A nanobody against an Hsp90 ATPase activator homologue domain

The starting design is a nanobody that rests its three binding loops (CDRs) and part of its framework on the Activator of Hsp90 ATPase homologue 1/2-like C-terminal domain-containing protein of Nocardia terpenica. Every structure and binding outcome here comes from computation, with nothing measured.

Target: MSADDTVTNLRRPPVRQSVLVRSTRPHTFDTFVRTLGTWWPLVPYSAGREQVREVRFDRFVGGRVYEIRSDGTEFDWGRVLSWDPPHRFTLTWTMTSAPTEVELSFTELAPALTRVTVEHRGWDKLTDDELAAACALPGGYTGGAYDLGWAHILRCLVSAVEGADPCDVDA

Starting nanobody, numbered sequentially: QVQLQESGGGLVQPGGSLRLSCAASGSDIRYAYVGWYRQAPGKQREPVAISLSEGVTFYAEPVKGRFTISRDNAQNKVYLQMNSLKPEDTAVYYCWLFDFELRKPSWGQGTQVTVSS

Predicted structure:
């Protein structure tokens, strides 16, 4: 039977990754948004790579999330669609060929234990060639560059919040 | 404006090796994602290896441990070292590149790899 009804319209489901962080929800949320440029693995997950000097996060609906490079030029990562600290926020993600959407959720599991979940969606807006650049490998949509990239990024967040050493993408 | 030219394909016996090369112009590979895809007859093009940076690479499961992607930043080239080749590896291999400033992928014309006795 076809999966083409109201329940099964997800031809390209979201990329979803989670980590557990041994800290309070407010501290975890604040580390994410206030110190983004210090913990985010700018190589390879930025346009400017080694030239990025700062990442700014305007913490309000309509605000920019953007990198500032050593020559003063800027490059937008996205814009804030929703803002609900310390629980969640949503961004447009403009680093893809067509804009996609990233949601960060912070769930308090215990007073000093927070689950951080990223959901990156809107992949149906990309052509197959554009998706190949974004989500492919190894062997398809699941386990591709953004799926593994978000896992890497979230491990770096854990390190930043918990004061541990740098993260490694090699899984 | 980005142009990618593959070379190094050919006929090889099972168990043999080949090294594919991709020369890029119009984009600096240091600031790009690069990779290799392949397409076997009657099948869709599939990813083989992707390099986000020198130290961040991903491989399709069937080629892990046998294929290695690498970069030569000085010559602006991308390589695919293919070892322990199998008949299943027979395909046209395509270089690709994603330039963040252009926000568009670019593709080469492809190079044929044939693995048969």
């Amino acid at each position: 039977m076809s999966a083409d009804d109201t329940v099964t319209n997800l031809r390209r489901p979201p990329v979803r990754q989670s980590v557990l962080v041994r800290s309070t929800r407010p501290h975890t949320f604040d580390t994410f948004v206030r110190t983004l440029g210090t913990w985010w693995p700018l190589v390879p997950y930025s346009a400017g790579r080694e030239q990025v000097r700062e990442v700014r996060f305007d913490r309000f609906v309509g605000g920019r999330v953007y990198e500032i490079r050593s020559d003063g030029t800027e490059f937008d990562w996205g814009r804030v669609l929703s803002w609900d600290p310390p629980h969640r926020f949503t961004l447009t993600w403009t680093m893809t060929s067509a804009p996609t959407e990233v949601e960060l959720s912070f769930t308090e599991l215990a007073p000093a234990l927070t689950r951080v979940t990223v959901e990156h969606r809107g992949w149906d807006k990309l052509t197959d060639d554009e998706l190949a650049a974004a989500c492919a490998l190894p062997g398809g949509y699941t386990g591709g560059a953004y799926d593994l990239g978000w896992a890497h990024i979230l491990r770096c967040l854990v390190s930043a919040v918990e004061g541990a050493d740098p993260c490694d993408v090699d899984a | 404006q980005v142009q990618l030219q593959e070379s190094g394909g050919g006929l090889v016996q099972p168990g043999g090796s080949l090294r594919l090369s991709c020369a890029a112009s119009g984009s600096d590979i240091r600031y790009a994602y690069v990779g290799w895809y392949r397409q076997a007859p009657g099948k869709q093009r599939e990813p083989v290896a992707i390099s986000l940076s020198e130290g961040v690479t991903f491989y399709a499961e069937p080629v892990k441990g046998r294929f290695t992607i690498s970069r030569d930043n000085a010559q602006n080239k991308v390589y695919l070292q293919m070892n322990s080749l199998k008949p299943e590896d027979t395909a046209v291999y395509y270089c690709w590149l994603f330039d963040f400033e252009l926000r568009k992928p670019s593709w080469g014309q492809g190079t044929q790899v044939t693995v048969s006795s």

CDR1 and CDR2 meet the target loop running from Pro44 to Arg49, while CDR3 reaches toward target Arg69, Phe75 and Met95. CDR3 and the framework also cover a target helix bearing Asp129, Ala132 and Ala133.

The first variant puts serine in place of Ala32 (CDR1) and leucine in place of Pro105 (CDR3), and is predicted to bind more tightly. Position 32 only grazes target Arg49 either way. Leucine keeps proline's contacts with target Glu130 and Ala133 and also reaches Asp129. Fuller coverage of the helix may help, though the substitutions are not separated. Both are carried forward.

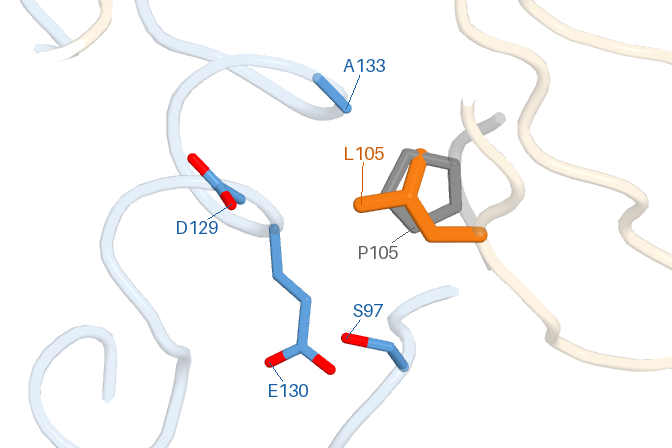
Leucine (orange) in place of Pro105 (gray), with target Ser97, Asp129, Glu130 and Ala133 in blue. The close-ups each come from a single predicted structure, whose polar contacts are dashed; the text follows the consensus of the predictions, so the two can differ.

Glutamine in place of Tyr33 (CDR1), glutamate in place of Phe58 (CDR2) and tyrosine in place of Phe98 (CDR3) may weaken predicted binding relative to the best design so far. Tyr98 gains hydrogen bonds to the target backbone at Met95 and Ser97. However, Gln33 loses light contact with target Pro44 and Tyr45, and Glu58 gives up phenylalanine's packing against target Ala145 and Leu148, a nonpolar patch that plausibly disfavors charge.

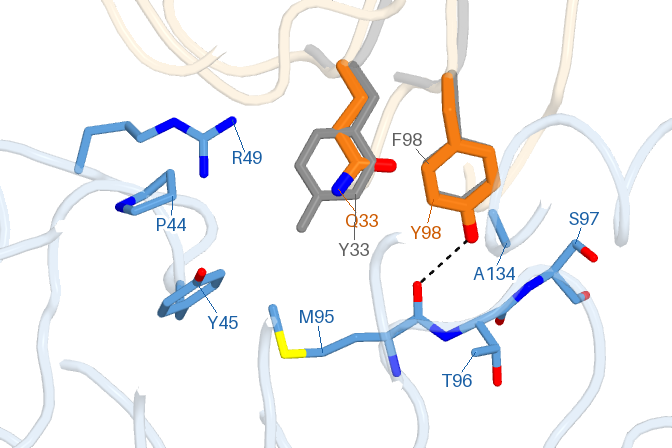
Tyrosine in place of Phe98 and glutamine in place of Tyr33, with target Pro44, Tyr45, Arg49, Met95 and Ser97.

For isoleucine in place of Val56 (CDR2) with serine in place of Lys104 (CDR3), the computed verdict is unfavorable. Position 56 still rests on target Pro44, and position 104 has no lasting contact either way. Binder Pro47 and Phe58 lose some packing, for no evident local reason.

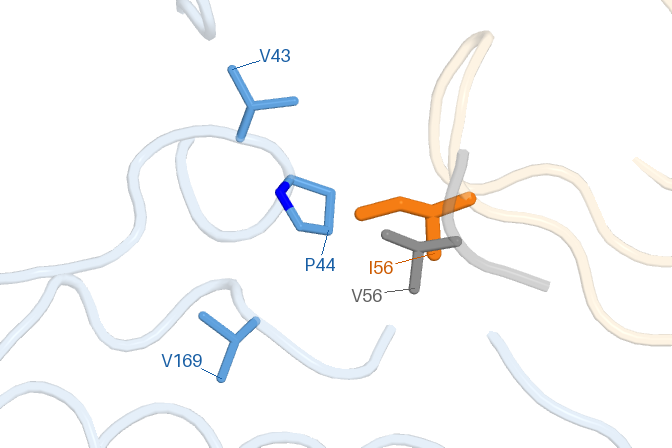
Isoleucine in place of Val56, with target Val43, Pro44 and Val169.

With lysine in place of Arg30 (CDR1), arginine in place of Leu102 and serine in place of Lys104 (both CDR3), the nanobody is expected to bind more tightly. Lys30 stays positive and now brushes the target's acidic Glu50 as well as Arg49, while binder Tyr31 gains packing on target Gly48. Neither CDR3 position holds a steady contact, so the gain is only partly explained. All three substitutions stay.

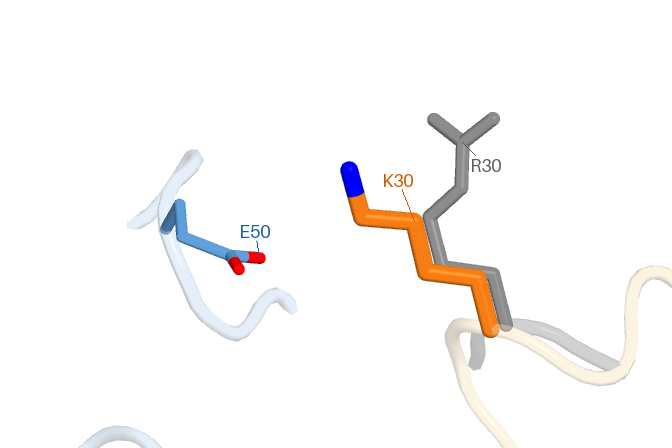
Lysine in place of Arg30, with target Glu50.

Tyrosine in place of Gly55 and isoleucine in place of Val56, both in CDR2, may leave the nanobody a weaker binder in the model. The new ring finds no steady partner, where glycine grazed target Ala171. Ile56 keeps target Pro44 but loses Val169, so the added bulk appears to buy nothing.

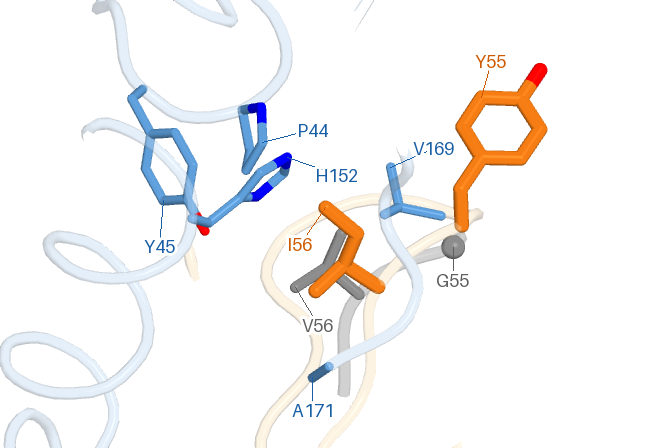
Isoleucine in place of Val56 and tyrosine in place of Gly55, with target Pro44, Val169 and Ala171.

Looking at threonine in place of Ile50 (CDR2) and phenylalanine in place of Leu105, the predicted verdict is favorable. Position 50 skims target Ala133 and Ala145 before and after. Phe105 retains target Glu130 and Ala133 and adds Ser97 and Ala134. Small side chains leave room for a flat ring, which may explain the gain. This variant becomes the best design so far.

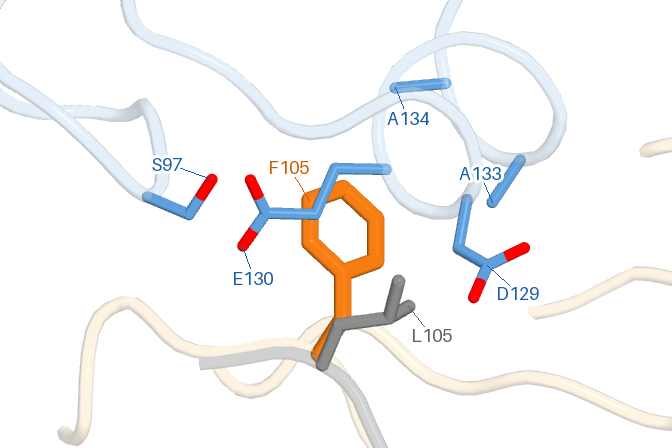
Phenylalanine in place of Leu105, with target Ser97, Glu130, Ala133 and Ala134.

The variant with isoleucine in place of Thr50 and lysine in place of Phe58 is predicted to bind far more loosely. Ile50 makes only glancing contacts. Lys58 still lies against target Leu148 but loses Ala145, and its charge probably suits this greasy surface poorly.

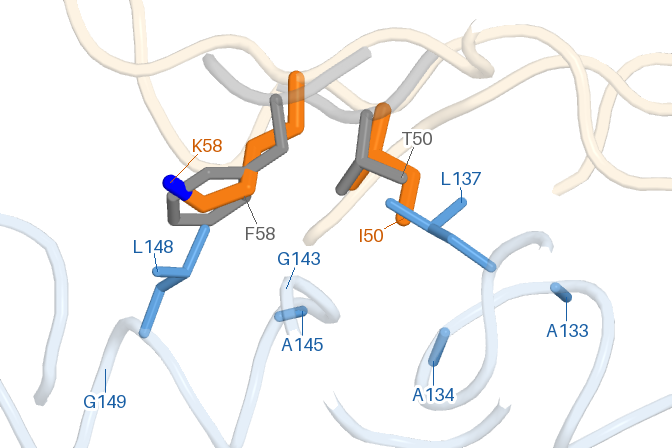
Lysine in place of Phe58 and isoleucine in place of Thr50, with target Ala133, Leu137, Ala145 and Leu148.

Isoleucine in place of Val56 with lysine in place of Phe58 may render the nanobody much less potent, by prediction. Ile56 stays on target Pro44, but Lys58 leaves target Ala145 and Leu148 for Leu137 and Ala171. The whole binder shifts, and its Lys30 loses a salt bridge to target Glu50. The ring at 58 may help fix the binder's orientation.

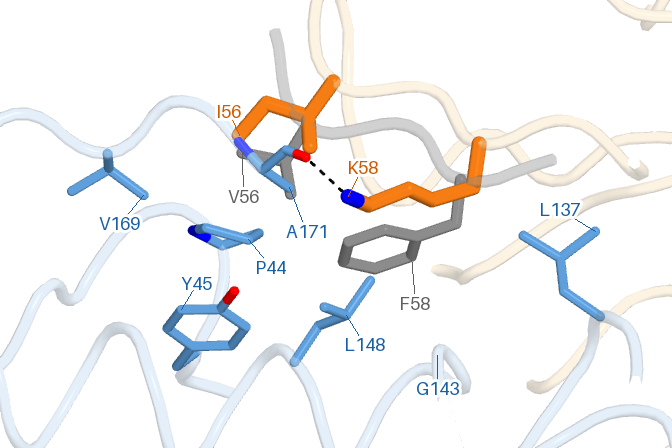
Lysine in place of Phe58 and isoleucine in place of Val56, with target Pro44, Leu137, Leu148 and Ala171.

For valine in place of Tyr31 (CDR1) and isoleucine in place of Phe105, the modelled verdict is unfavorable. Tyrosine packs against target Gly48 and Arg49 and hydrogen-bonds to Glu50 and Gln51, whereas short, nonpolar valine keeps only Arg49. Ile105 loses target Ala133 and Ala134. Either loss could account for the result.

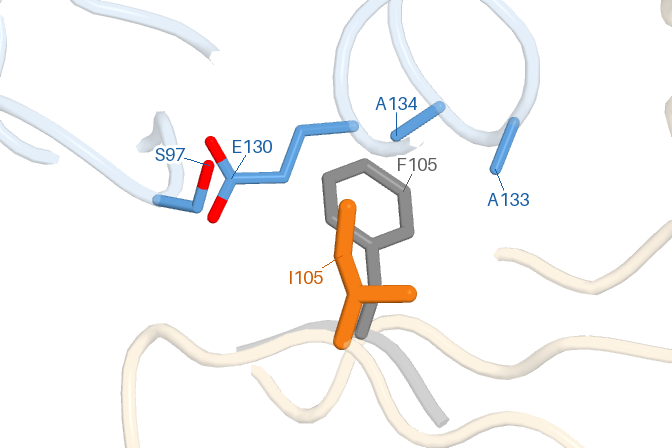
Isoleucine in place of Phe105, with target Ser97, Glu130, Ala133 and Ala134.

With valine in place of Ile29 (CDR1) and isoleucine in place of Val56, the nanobody is expected to bind about as well as the best design so far, which is kept. Position 29 has no steady target contact, and position 56 remains on target Pro44. These conservative swaps seem tolerated here.

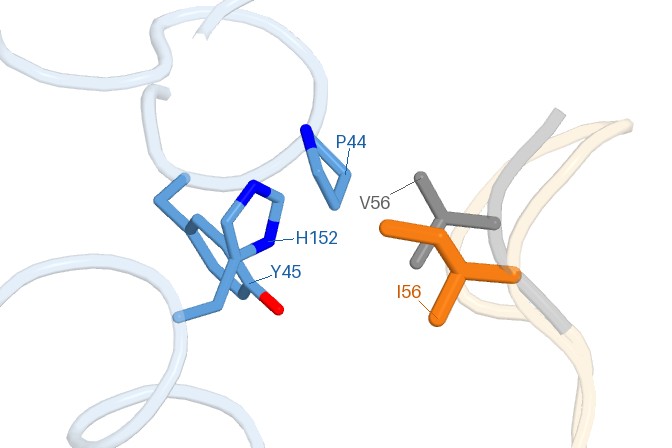
Isoleucine in place of Val56, with target Pro44, Tyr45 and His152.

Valine in place of Ile29 and isoleucine in place of Thr50 may leave predicted potency about equal, and neither is adopted. Val29 again finds no partner, while Ile50 settles against target Ala145. This tolerance suggests that Phe105 supplied the earlier gain alongside Thr50, and that Lys58 caused the drop alongside Ile50.

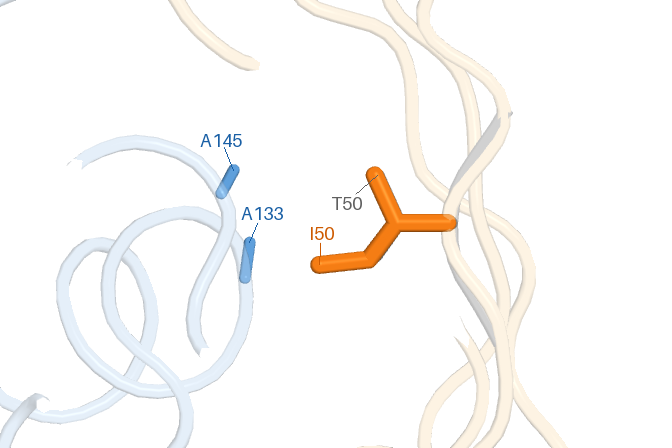
Isoleucine in place of Thr50, with target Ala133 and Ala145.

Taking isoleucine in place of Val56, lysine in place of Phe58 and leucine in place of Phe105 together, the computed verdict is strongly unfavorable. Ile56 adds target Val43 and Val169, but Lys58 abandons Ala145 and Leu148, and Leu105 lets go of Ser97 and Ala134. The binder shifts again. Lysine at 58 is common to the large drops so far, making it the likeliest cause.

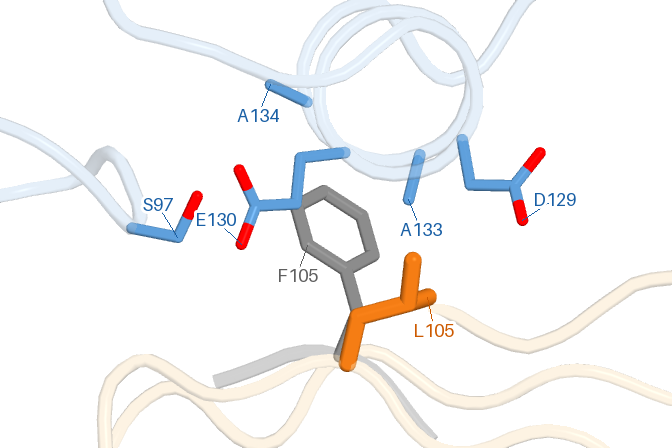
Leucine in place of Phe105, with target Ser97, Asp129, Glu130, Ala133 and Ala134.

Valine in place of Phe58 and histidine in place of Phe100 (CDR3) give a variant predicted to bind more loosely. Val58 reaches target Leu148 but not Ala145. Phe100 spans target Ser46, Ala47, Phe75 and Met95, whereas the smaller, more polar histidine keeps only Ala47. Both sites appear to prefer a large hydrophobic ring, though their effects are not separated.

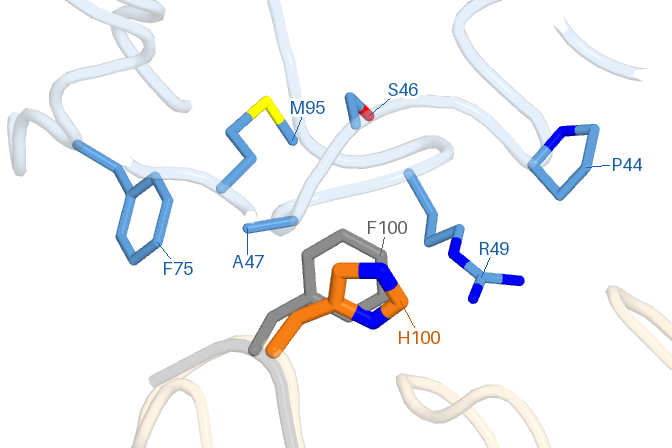
Histidine in place of Phe100, with target Ser46, Ala47, Phe75 and Met95.

Phenylalanine in place of Tyr31, aspartate in place of Tyr33 and lysine in place of Ser53 (CDR2) may make the nanobody far less potent in the prediction. The variant cannot be placed reliably on the target, so its contacts are unknown. Phenylalanine lacks the hydroxyl of Tyr31, and the other substitutions add charges where the old residues skimmed target Pro44 and Arg49. Any of these could contribute.

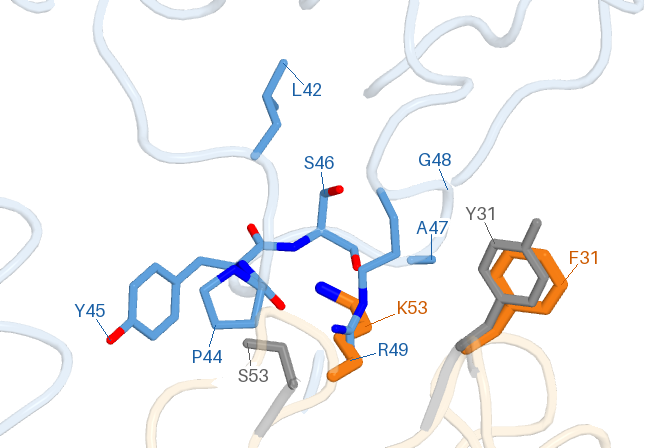
Phenylalanine in place of Tyr31 and lysine in place of Ser53, laid onto the earlier design's pose, with target Pro44, Gly48 and Arg49.

Looking at phenylalanine in place of Tyr31, threonine in place of Phe100 and glutamine in place of Glu101 (CDR3), the predicted verdict is strongly unfavorable. Phe31 packs against target Arg49 and Gln51 without tyrosine's hydrogen bonds. Thr100 merely brushes target Ala47 and Phe75. Neutral Gln101 hydrogen-bonds to target Arg69 and the Ala47 backbone but cannot form glutamate's salt bridge to Arg69. These losses probably add up.

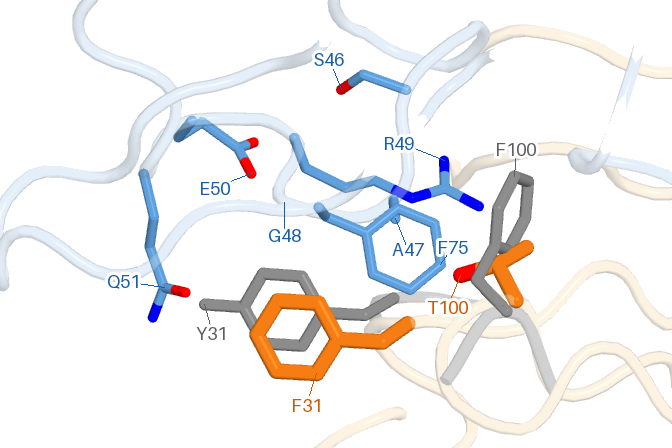
Phenylalanine in place of Tyr31 and threonine in place of Phe100, with target Ala47, Arg49, Glu50, Gln51 and Phe75.

The best design overall is the sixth variant, carrying Lys30, Ser32, Thr50, Arg102, Ser104 and Phe105. It is predicted to bind far better than the start, with a confidently modelled interface.

Final nanobody: QVQLQESGGGLVQPGGSLRLSCAASGSDIKYSYVGWYRQAPGKQREPVATSLSEGVTFYAEPVKGRFTISRDNAQNKVYLQMNSLKPEDTAVYYCWLFDFERRSFSWGQGTQVTVSS

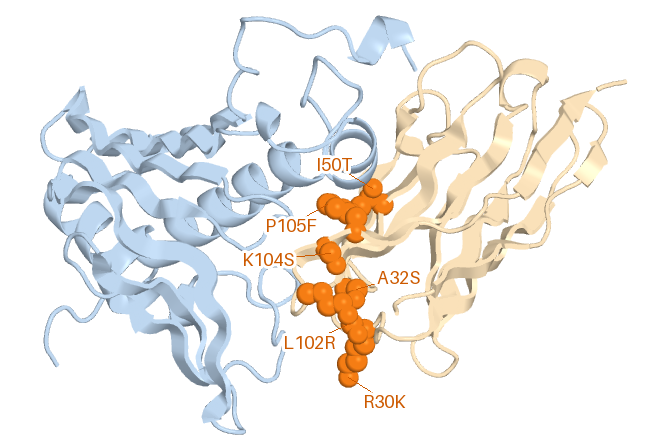
The final complex, with the target pale blue, the binder pale orange and side chains that differ from the start as orange spheres.

Against this target, the predictions favor aromatic rings on the binder: Phe58 on target Ala145 and Leu148, Phe100 against target Ala47, Phe75 and Met95, and Phe105 over target Ala133 and Ala134. At position 31 they favor tyrosine, which both packs and hydrogen-bonds along the target's Gly48 to Gln51 loop. Complementary charges accompany this packing, pairing binder Lys30, Arg45 and Glu101 with target Glu50, Asp129 and Arg69, respectively. Binder positions 29 and 50 appear to tolerate the modest changes tried, and extra bulk at 55 or 56 shows no predicted benefit. Because the substitutions come in groups, individual preferences remain inferences. The predictions argue against shrinking the aromatic side chains, removing the Tyr31 hydroxyl and, most consistently, putting a charge at position 58.